Ranking minibinder variants against a bacterial carboxyltransferase domain

The surface this binder covers combines a few beta strands with a broad spread of loops, rich in prolines and aromatic rings and dotted with charged side chains. It belongs to a bacterial carboxyltransferase domain-containing protein, and the binder is a helical miniprotein of 63 residues. Every structure here is modelled and every outcome predicted, not measured.

Target sequence: MELHSAGENAMMLYLGKETSPEVSARVQAAALAVELALGDDLIDLVPSYASLLIVYNALTADHLSVAHRVHQCLDDLGSGEAAEGNTVVLPVYYHPEAGEDLEALAERAALSVDDVIALHSNAEYRVYAIGFAPGFAYLGQVDERIAAPRLATPRQKVPRGAVAIADRQTAVYPAVSPGGWNLIGRCPLRMFDPQATPTMPVSVGDRVRFEPIDRDRFLSLGGEL

Starting binder: MREMDIMVEIYREILGEDAERRINLQRGQVLDEIYYEEVFSEEQLREFFRDLAEYTALYLRSR

A model of the two together, with the target as the first chain:
Amino acid sequence: MELHSAGENAMMLYLGKETSPEVSARVQAAALAVELALGDDLIDLVPSYASLLIVYNALTADHLSVAHRVHQCLDDLGSGEAAEGNTVVLPVYYHPEAGEDLEALAERAALSVDDVIALHSNAEYRVYAIGFAPGFAYLGQVDERIAAPRLATPRQKVPRGAVAIADRQTAVYPAVSPGGWNLIGRCPLRMFDPQATPTMPVSVGDRVRFEPIDRDRFLSLGGEL
Amino acid sequence: MREMDIMVEIYREILGEDAERRINLQRGQVLDEIYYEEVFSEEQLREFFRDLAEYTALYLRSR
């Protein structure tokens, strides 16, 4: 484990060198321990694949005391066992009109479109990180048969709700943004809604499954094409 | 790095004292998603970073 300064009021804790369920569990366990250790001095915790960003109130705590408290609570950390996250089911309309790259991905994989949909939707994913934008959850691992590199030229505007694959990762775009992931469908649900409680349907450590839905169901759930 | 200079400028404008923290959190993924040499114009990048910063501000206020 390595703890590095990240400016005047933040530290980055590194908990592993590789992405795995075991390292992800250690990140989650460390987040709980740090939250308890820092109490009211903590402003924010941001978990990722193998790291935890710790943001603290520099007006009430100095970096040496924070570093000491973090090291101390991590010395007590066990095998990295964490509570299981929730399982979240996200509906997806898988169709070329909603996933512009679906047919090209299937052709590259030497699979039918139906096979791509089955391989993508029958798997259970873990949320490894939420980053890039609020609500953008990095899910892994996609079946190797449907894994694909990012597009050579990214789109300037990927639509909100786009379901996409890049390498062994999949995600739902929470807002219109540029992006180079392979688009295979669209989810009608909001991945971030500042008026909702909770504001995001998933958290790091949750499990995610995708449920294929037809066009009528997609539209009835508020989906847009 | 042109994309990062634009991000820093816009994030400081919109997010103020939160800017440095959010840049540190988001820069790697931002670079992964948009760092394609000369694919996007400066205007397109500014539009994107402004939208992202404003969306990030909504998130920070919802916490």

Each design mutates the best binder so far, called the reference, and is compared with it.

Problem: True or false: with L52F, the binder is predicted to bind less well than the starting reference?

Solution: True, so leucine stays. Binder Leu52, in helix 3, rests against Ala133 in a target loop. With phenylalanine, no reliable bound arrangement emerges, which suggests that the ring is too bulky for this spot.

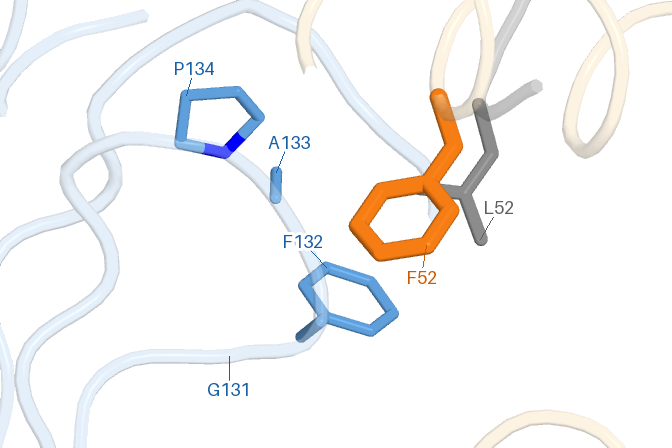
L52F beside target Phe132, Ala133 and Pro134, with the old side chain gray, the new one orange and target residues blue. Dashes in these pictures mark polar contacts in a single prediction; the text goes by what most predictions agree on, which may be fewer bonds.

Problem: Does Y59W make the binder stickier?

Solution: No, it is predicted to be less sticky, and the reference stands. Binder Tyr59, further along helix 3, lies against target Pro134, Phe192 and Met200. The tryptophan variant cannot be placed with confidence, leaving no new contacts to explain the loss.

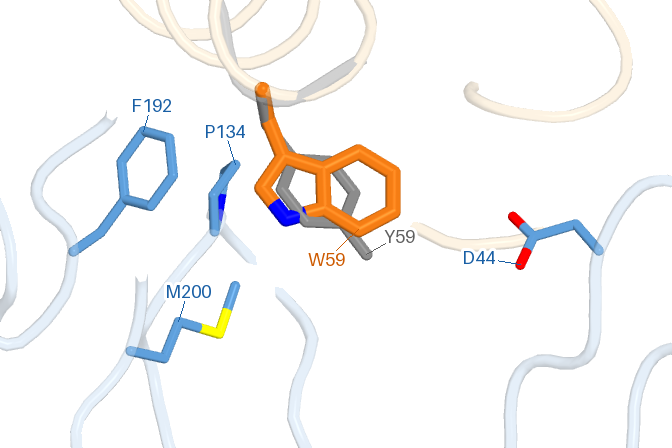
Y59W laid onto the reference pose, near target Pro134, Phe192 and Met200.

Problem: Does Y55L damage binding?

Solution: It doesn't; predicted binding is about the same, and the reference is kept. In helix 3, binder Tyr55 touches target Ala133, Pro134, Pro174, Ala175 and Phe192 and hydrogen-bonds to the backbone of those prolines. Leucine keeps only Pro134 and Phe192. Elsewhere, binder Tyr36 gains contact with target Pro178 while helix 2 loses some packing. The tyrosine's hydrogen bonds appear dispensable.

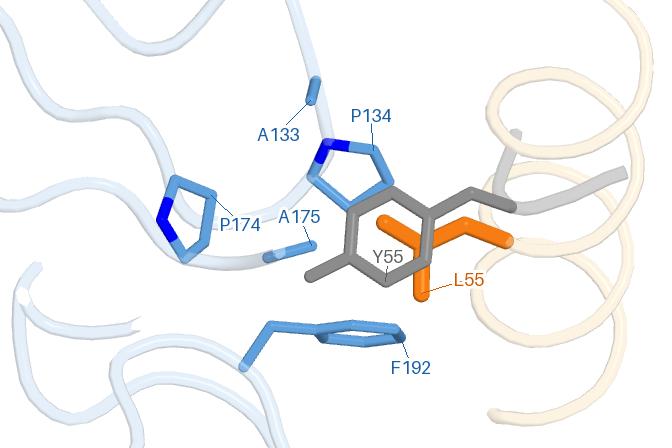
Y55L among target Ala133, Pro134, Pro174, Ala175 and Phe192.

Problem: Does a design combining Q29Y, E33Q and Q44E lose or gain affinity?

Solution: It gains predicted affinity and becomes the reference. In helix 2, binder Tyr29 retains the glutamine's contacts with target Phe132 and Tyr138, adding Gly131 and a hydrogen bond to Ser48. Binder Gln33 stays against target Phe132 but trades the glutamate's Arg150 salt bridge and Trp181 contacts for packing against Tyr173 and Gly179, with a hydrogen bond to Tyr173.

In helix 3, binder Glu44 only grazes target Gln156, to which glutamine had hydrogen-bonded. Other contacts shift too, including a new salt bridge from binder Arg22 to target Asp44. Since the mutations arrive together, none can take the credit alone.

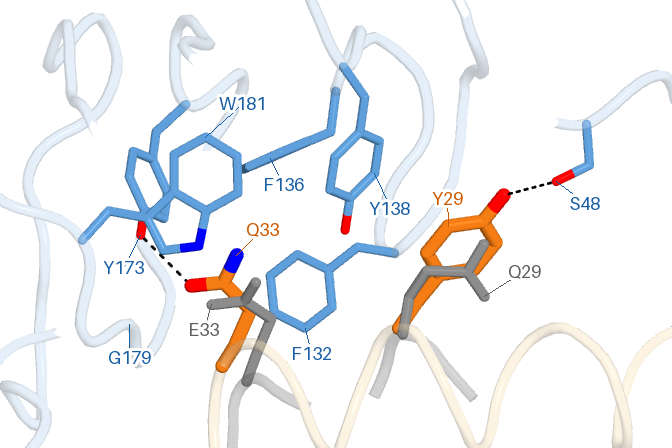
Q29Y and E33Q with target Ser48, Phe132, Tyr138, Tyr173 and Trp181.

Problem: Does Y35D favour binding or disfavour it?

Solution: It strongly disfavours predicted binding and is dropped. Binder Tyr35, in the loop after helix 2, nestles against target Arg150, Pro154 and Gly180 and hydrogen-bonds to the backbone of Leu151 and Gly180. Aspartate yields no dependable complex. Its charge might suit the arginine, but it is probably too short to replace the ring and hydroxyl.

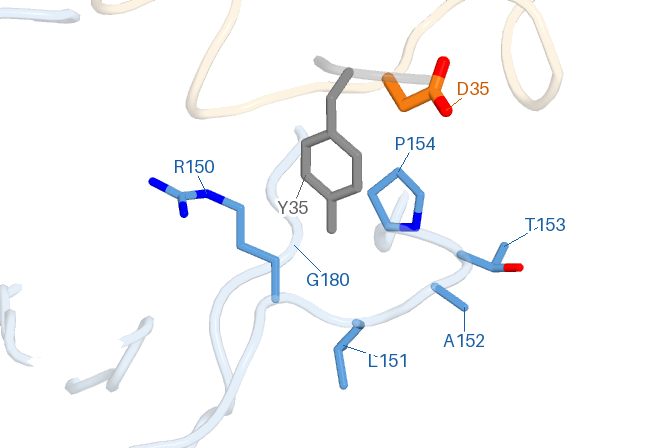
Y35D beside target Arg150, Leu151, Pro154 and Gly180.

Problem: What is the effect of Y29F on binding?

Solution: Very unfavourable: predicted binding falls sharply, so tyrosine stays. Phenylalanine keeps the ring that binder Tyr29 sets against target Gly131, Phe132 and Tyr138, yet the model finds no convincing fit. Only the hydroxyl is missing, which points to its hydrogen bond with target Ser48 as important.

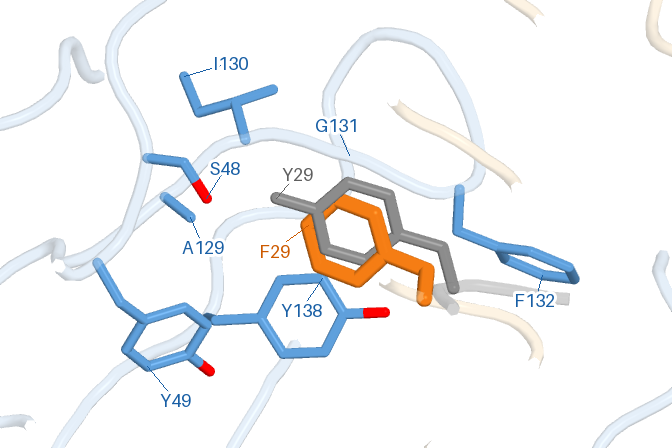
Y29F laid onto the reference pose, near target Ser48, Gly131, Phe132 and Tyr138.

Problem: True or false: with Y36D, the binder is expected to bind less well than the reference?

Solution: False; it is predicted to bind better, and Asp36 is carried forward. This binder loop residue touches target Pro154 before and after, so the contacts do not explain the gain. A small, charged side chain may simply suit the loop better.

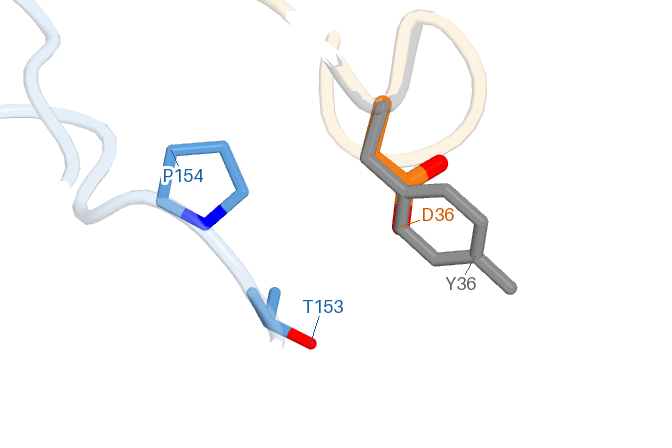
Y36D next to target Thr153 and Pro154.

Problem: Does Y55R make the binder stickier?

Solution: Yes, stickier by prediction, and this is the new reference. Binder Tyr55 touches target Pro134, Ala175 and Phe192 beforehand, whereas arginine keeps only Phe192. Its positive charge could interact favourably with that aromatic ring, though the contacts alone do not establish this. As with leucine, tyrosine's wider footprint seems unnecessary.

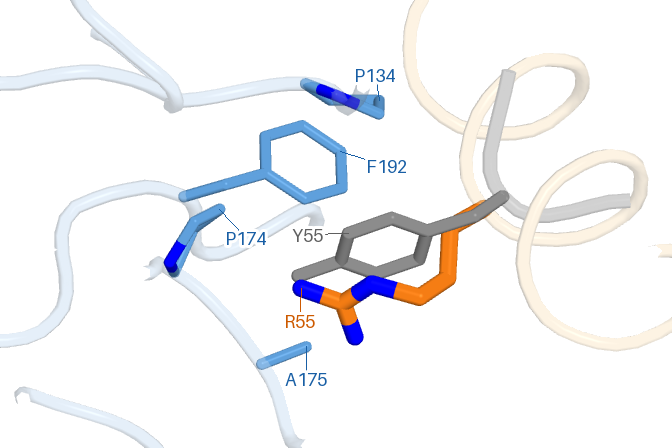
Y55R with target Pro134, Pro174, Ala175 and Phe192.

Problem: Do V30Y, L31E and D32Y together damage binding?

Solution: They do; predicted binding suffers badly, and none is kept. Binder residues 30 and 31, in helix 2, go from brushing the target to making no lasting contact. Binder Asp32 has a salt bridge to target Arg150 and a hydrogen bond to Trp181; tyrosine instead lies against Tyr138, Gln169 and Trp181, hydrogen-bonding to Gln169. Binder Gln33 also loses target Tyr173, and binder Arg22 loses its salt bridge. The lost polar pairings may be responsible, but no single mutation can be blamed.

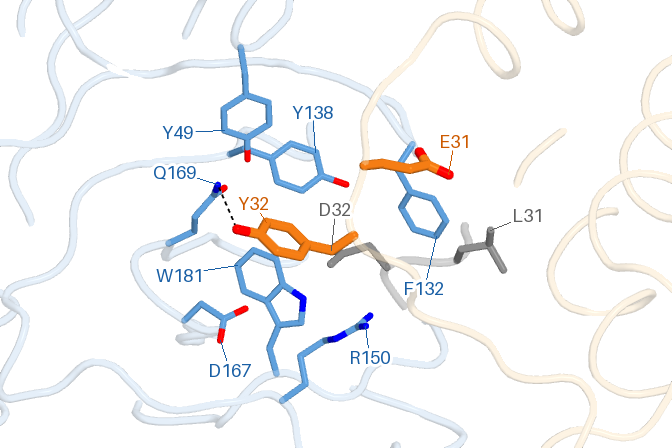
L31E and D32Y near target Tyr138, Arg150, Gln169 and Trp181.

Problem: Does the Y59K variant lose or gain affinity?

Solution: It loses a great deal of predicted affinity and is set aside. Binder Tyr59 covers the nonpolar patch of target Pro134, Phe192 and Met200, while the lysine variant has no trustworthy placement. A flexible, charged chain is probably a poor substitute for a ring here.

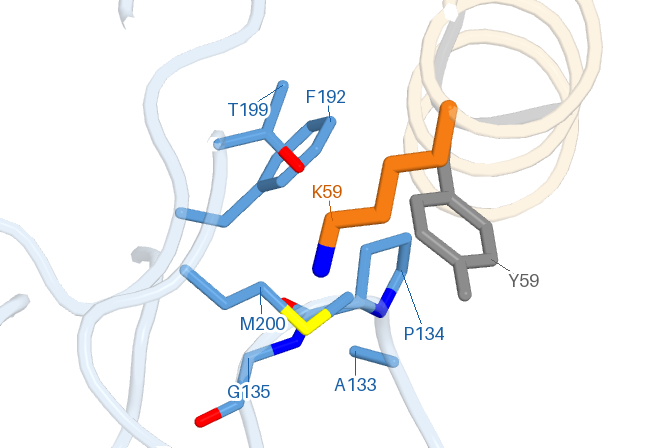
Y59K laid onto the reference pose, near target Pro134, Phe192 and Met200.

Problem: On the current reference, does Y59W favour binding or disfavour it?

Solution: Neither, the prediction suggests, so binder Tyr59 remains. Tryptophan covers the same target residues, Pro134, Phe192 and Met200. This mutation fares worse in the starting binder, so tolerance of the larger ring seems to depend on the rest of the sequence.

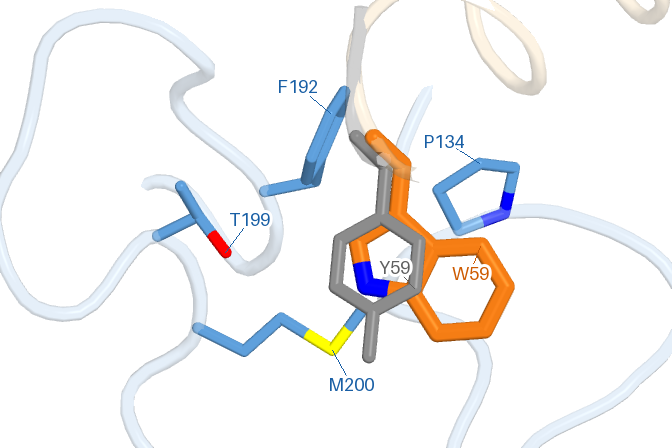
Y59W with target Pro134, Phe192, Thr199 and Met200.

Problem: How does F40W affect binding?

Solution: The effect is neutral: predicted binding is essentially unaltered, and phenylalanine stays. In the binder's loop, Phe40 meets target Pro154, Arg155, Gln156 and Pro178. Tryptophan gives up Arg155 but hydrogen-bonds to the Gln156 backbone, and binder Val39 picks up target Pro154. The gains and losses may cancel.

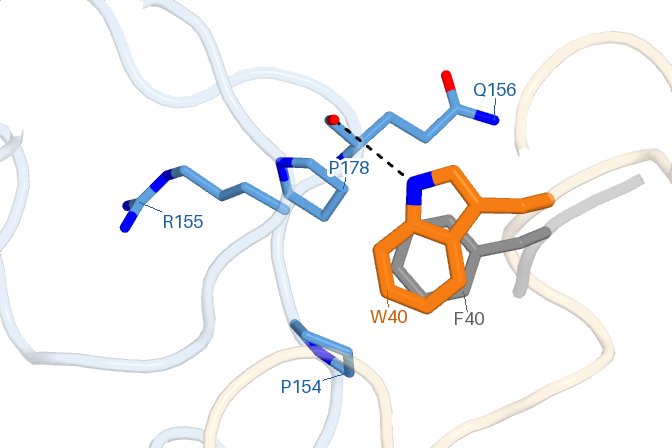
F40W among target Pro154, Arg155, Gln156 and Pro178.

Problem: True or false: with Q33L, predicted binding falls below that of the reference?

Solution: True, and by a wide margin, so binder Gln33 is retained. Leucine still touches target Phe132 and Gly179, adding Phe136, Trp181 and a hydrogen bond between its backbone and that of Gly180. However, it loses glutamine's packing and hydrogen bond with target Tyr173. Extra greasy contact apparently cannot replace that polar pairing.

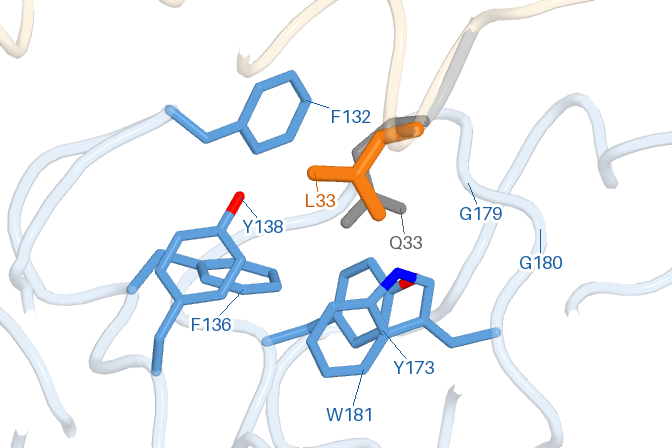
Q33L among target Phe132, Phe136, Tyr173, Gly179 and Trp181.

Problem: Does D32I make the binder stickier?

Solution: No, it is predicted to be far less sticky and is discarded. Isoleucine cannot reproduce binder Asp32's salt bridge to target Arg150 or its side-chain hydrogen bond to Trp181, and no credible complex emerges. Together with the design containing D32Y, this suggests that the site prefers a small acidic residue.

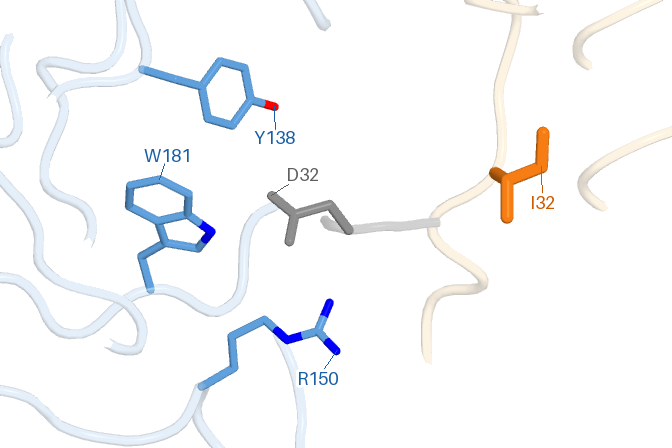
D32I laid onto the reference pose, near target Tyr138, Arg150 and Trp181.

Problem: Does N24F damage binding?

Solution: It doesn't; predicted binding improves, and the mutation is kept. Binder Asn24, in helix 2, has no persistent partner, whereas phenylalanine reaches Met12 on a target strand. Binder Arg21 gains target Leu53 and binder Arg55 gains target Ala175, though binder Asp32 loses its packing against target Trp181. Aromatic rings pair well with methionine, which plausibly explains the improvement.

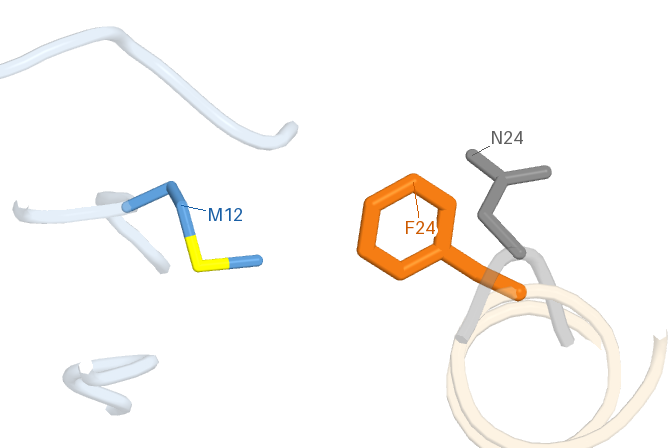
N24F beside target Met12.

The best design overall carries N24F, Q29Y, E33Q, Y36D, Q44E and Y55R, and is predicted to bind far better than the start.

Final binder: MREMDIMVEIYREILGEDAERRIFLQRGYVLDQIYDEEVFSEEELREFFRDLAERTALYLRSR

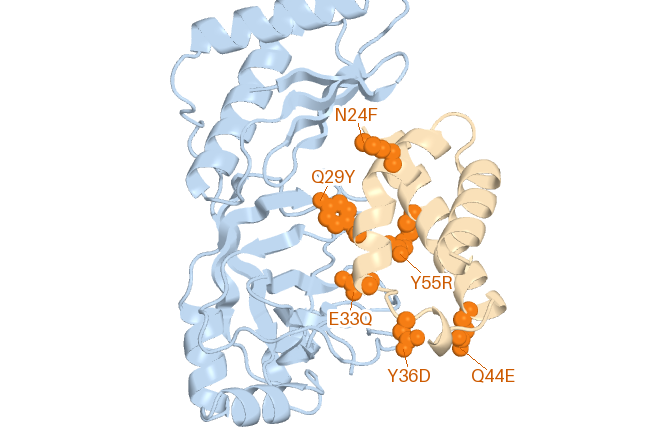
The whole final complex, with the target pale blue, the binder pale orange and side chains that differ from the start as orange spheres.

Along binder helix 2, the predictions favour nonpolar packing combined with specific polar partners: phenylalanine at 24 for target Met12, tyrosine at 29 for Ser48 and Phe132, aspartate at 32 near Arg150, and glutamine at 33 for Tyr173. The reason for aspartate is less certain, since the final model retains only its backbone hydrogen bond to Arg150.

In the binder's loop, they favour tyrosine at 35, aspartate at 36 and either phenylalanine or tryptophan at 40, all around target Pro154. In helix 3, they favour leucine at 52 against target Ala133, with arginine at 55 and an aromatic ring at 59, most dependably tyrosine, beside target Phe192.

The changes to avoid in the binder, by these predictions, are removing the hydroxyl at 29, making 32 or 33 hydrophobic, enlarging 52 to a ring, and exchanging the rings at 35 or 59 for charged side chains.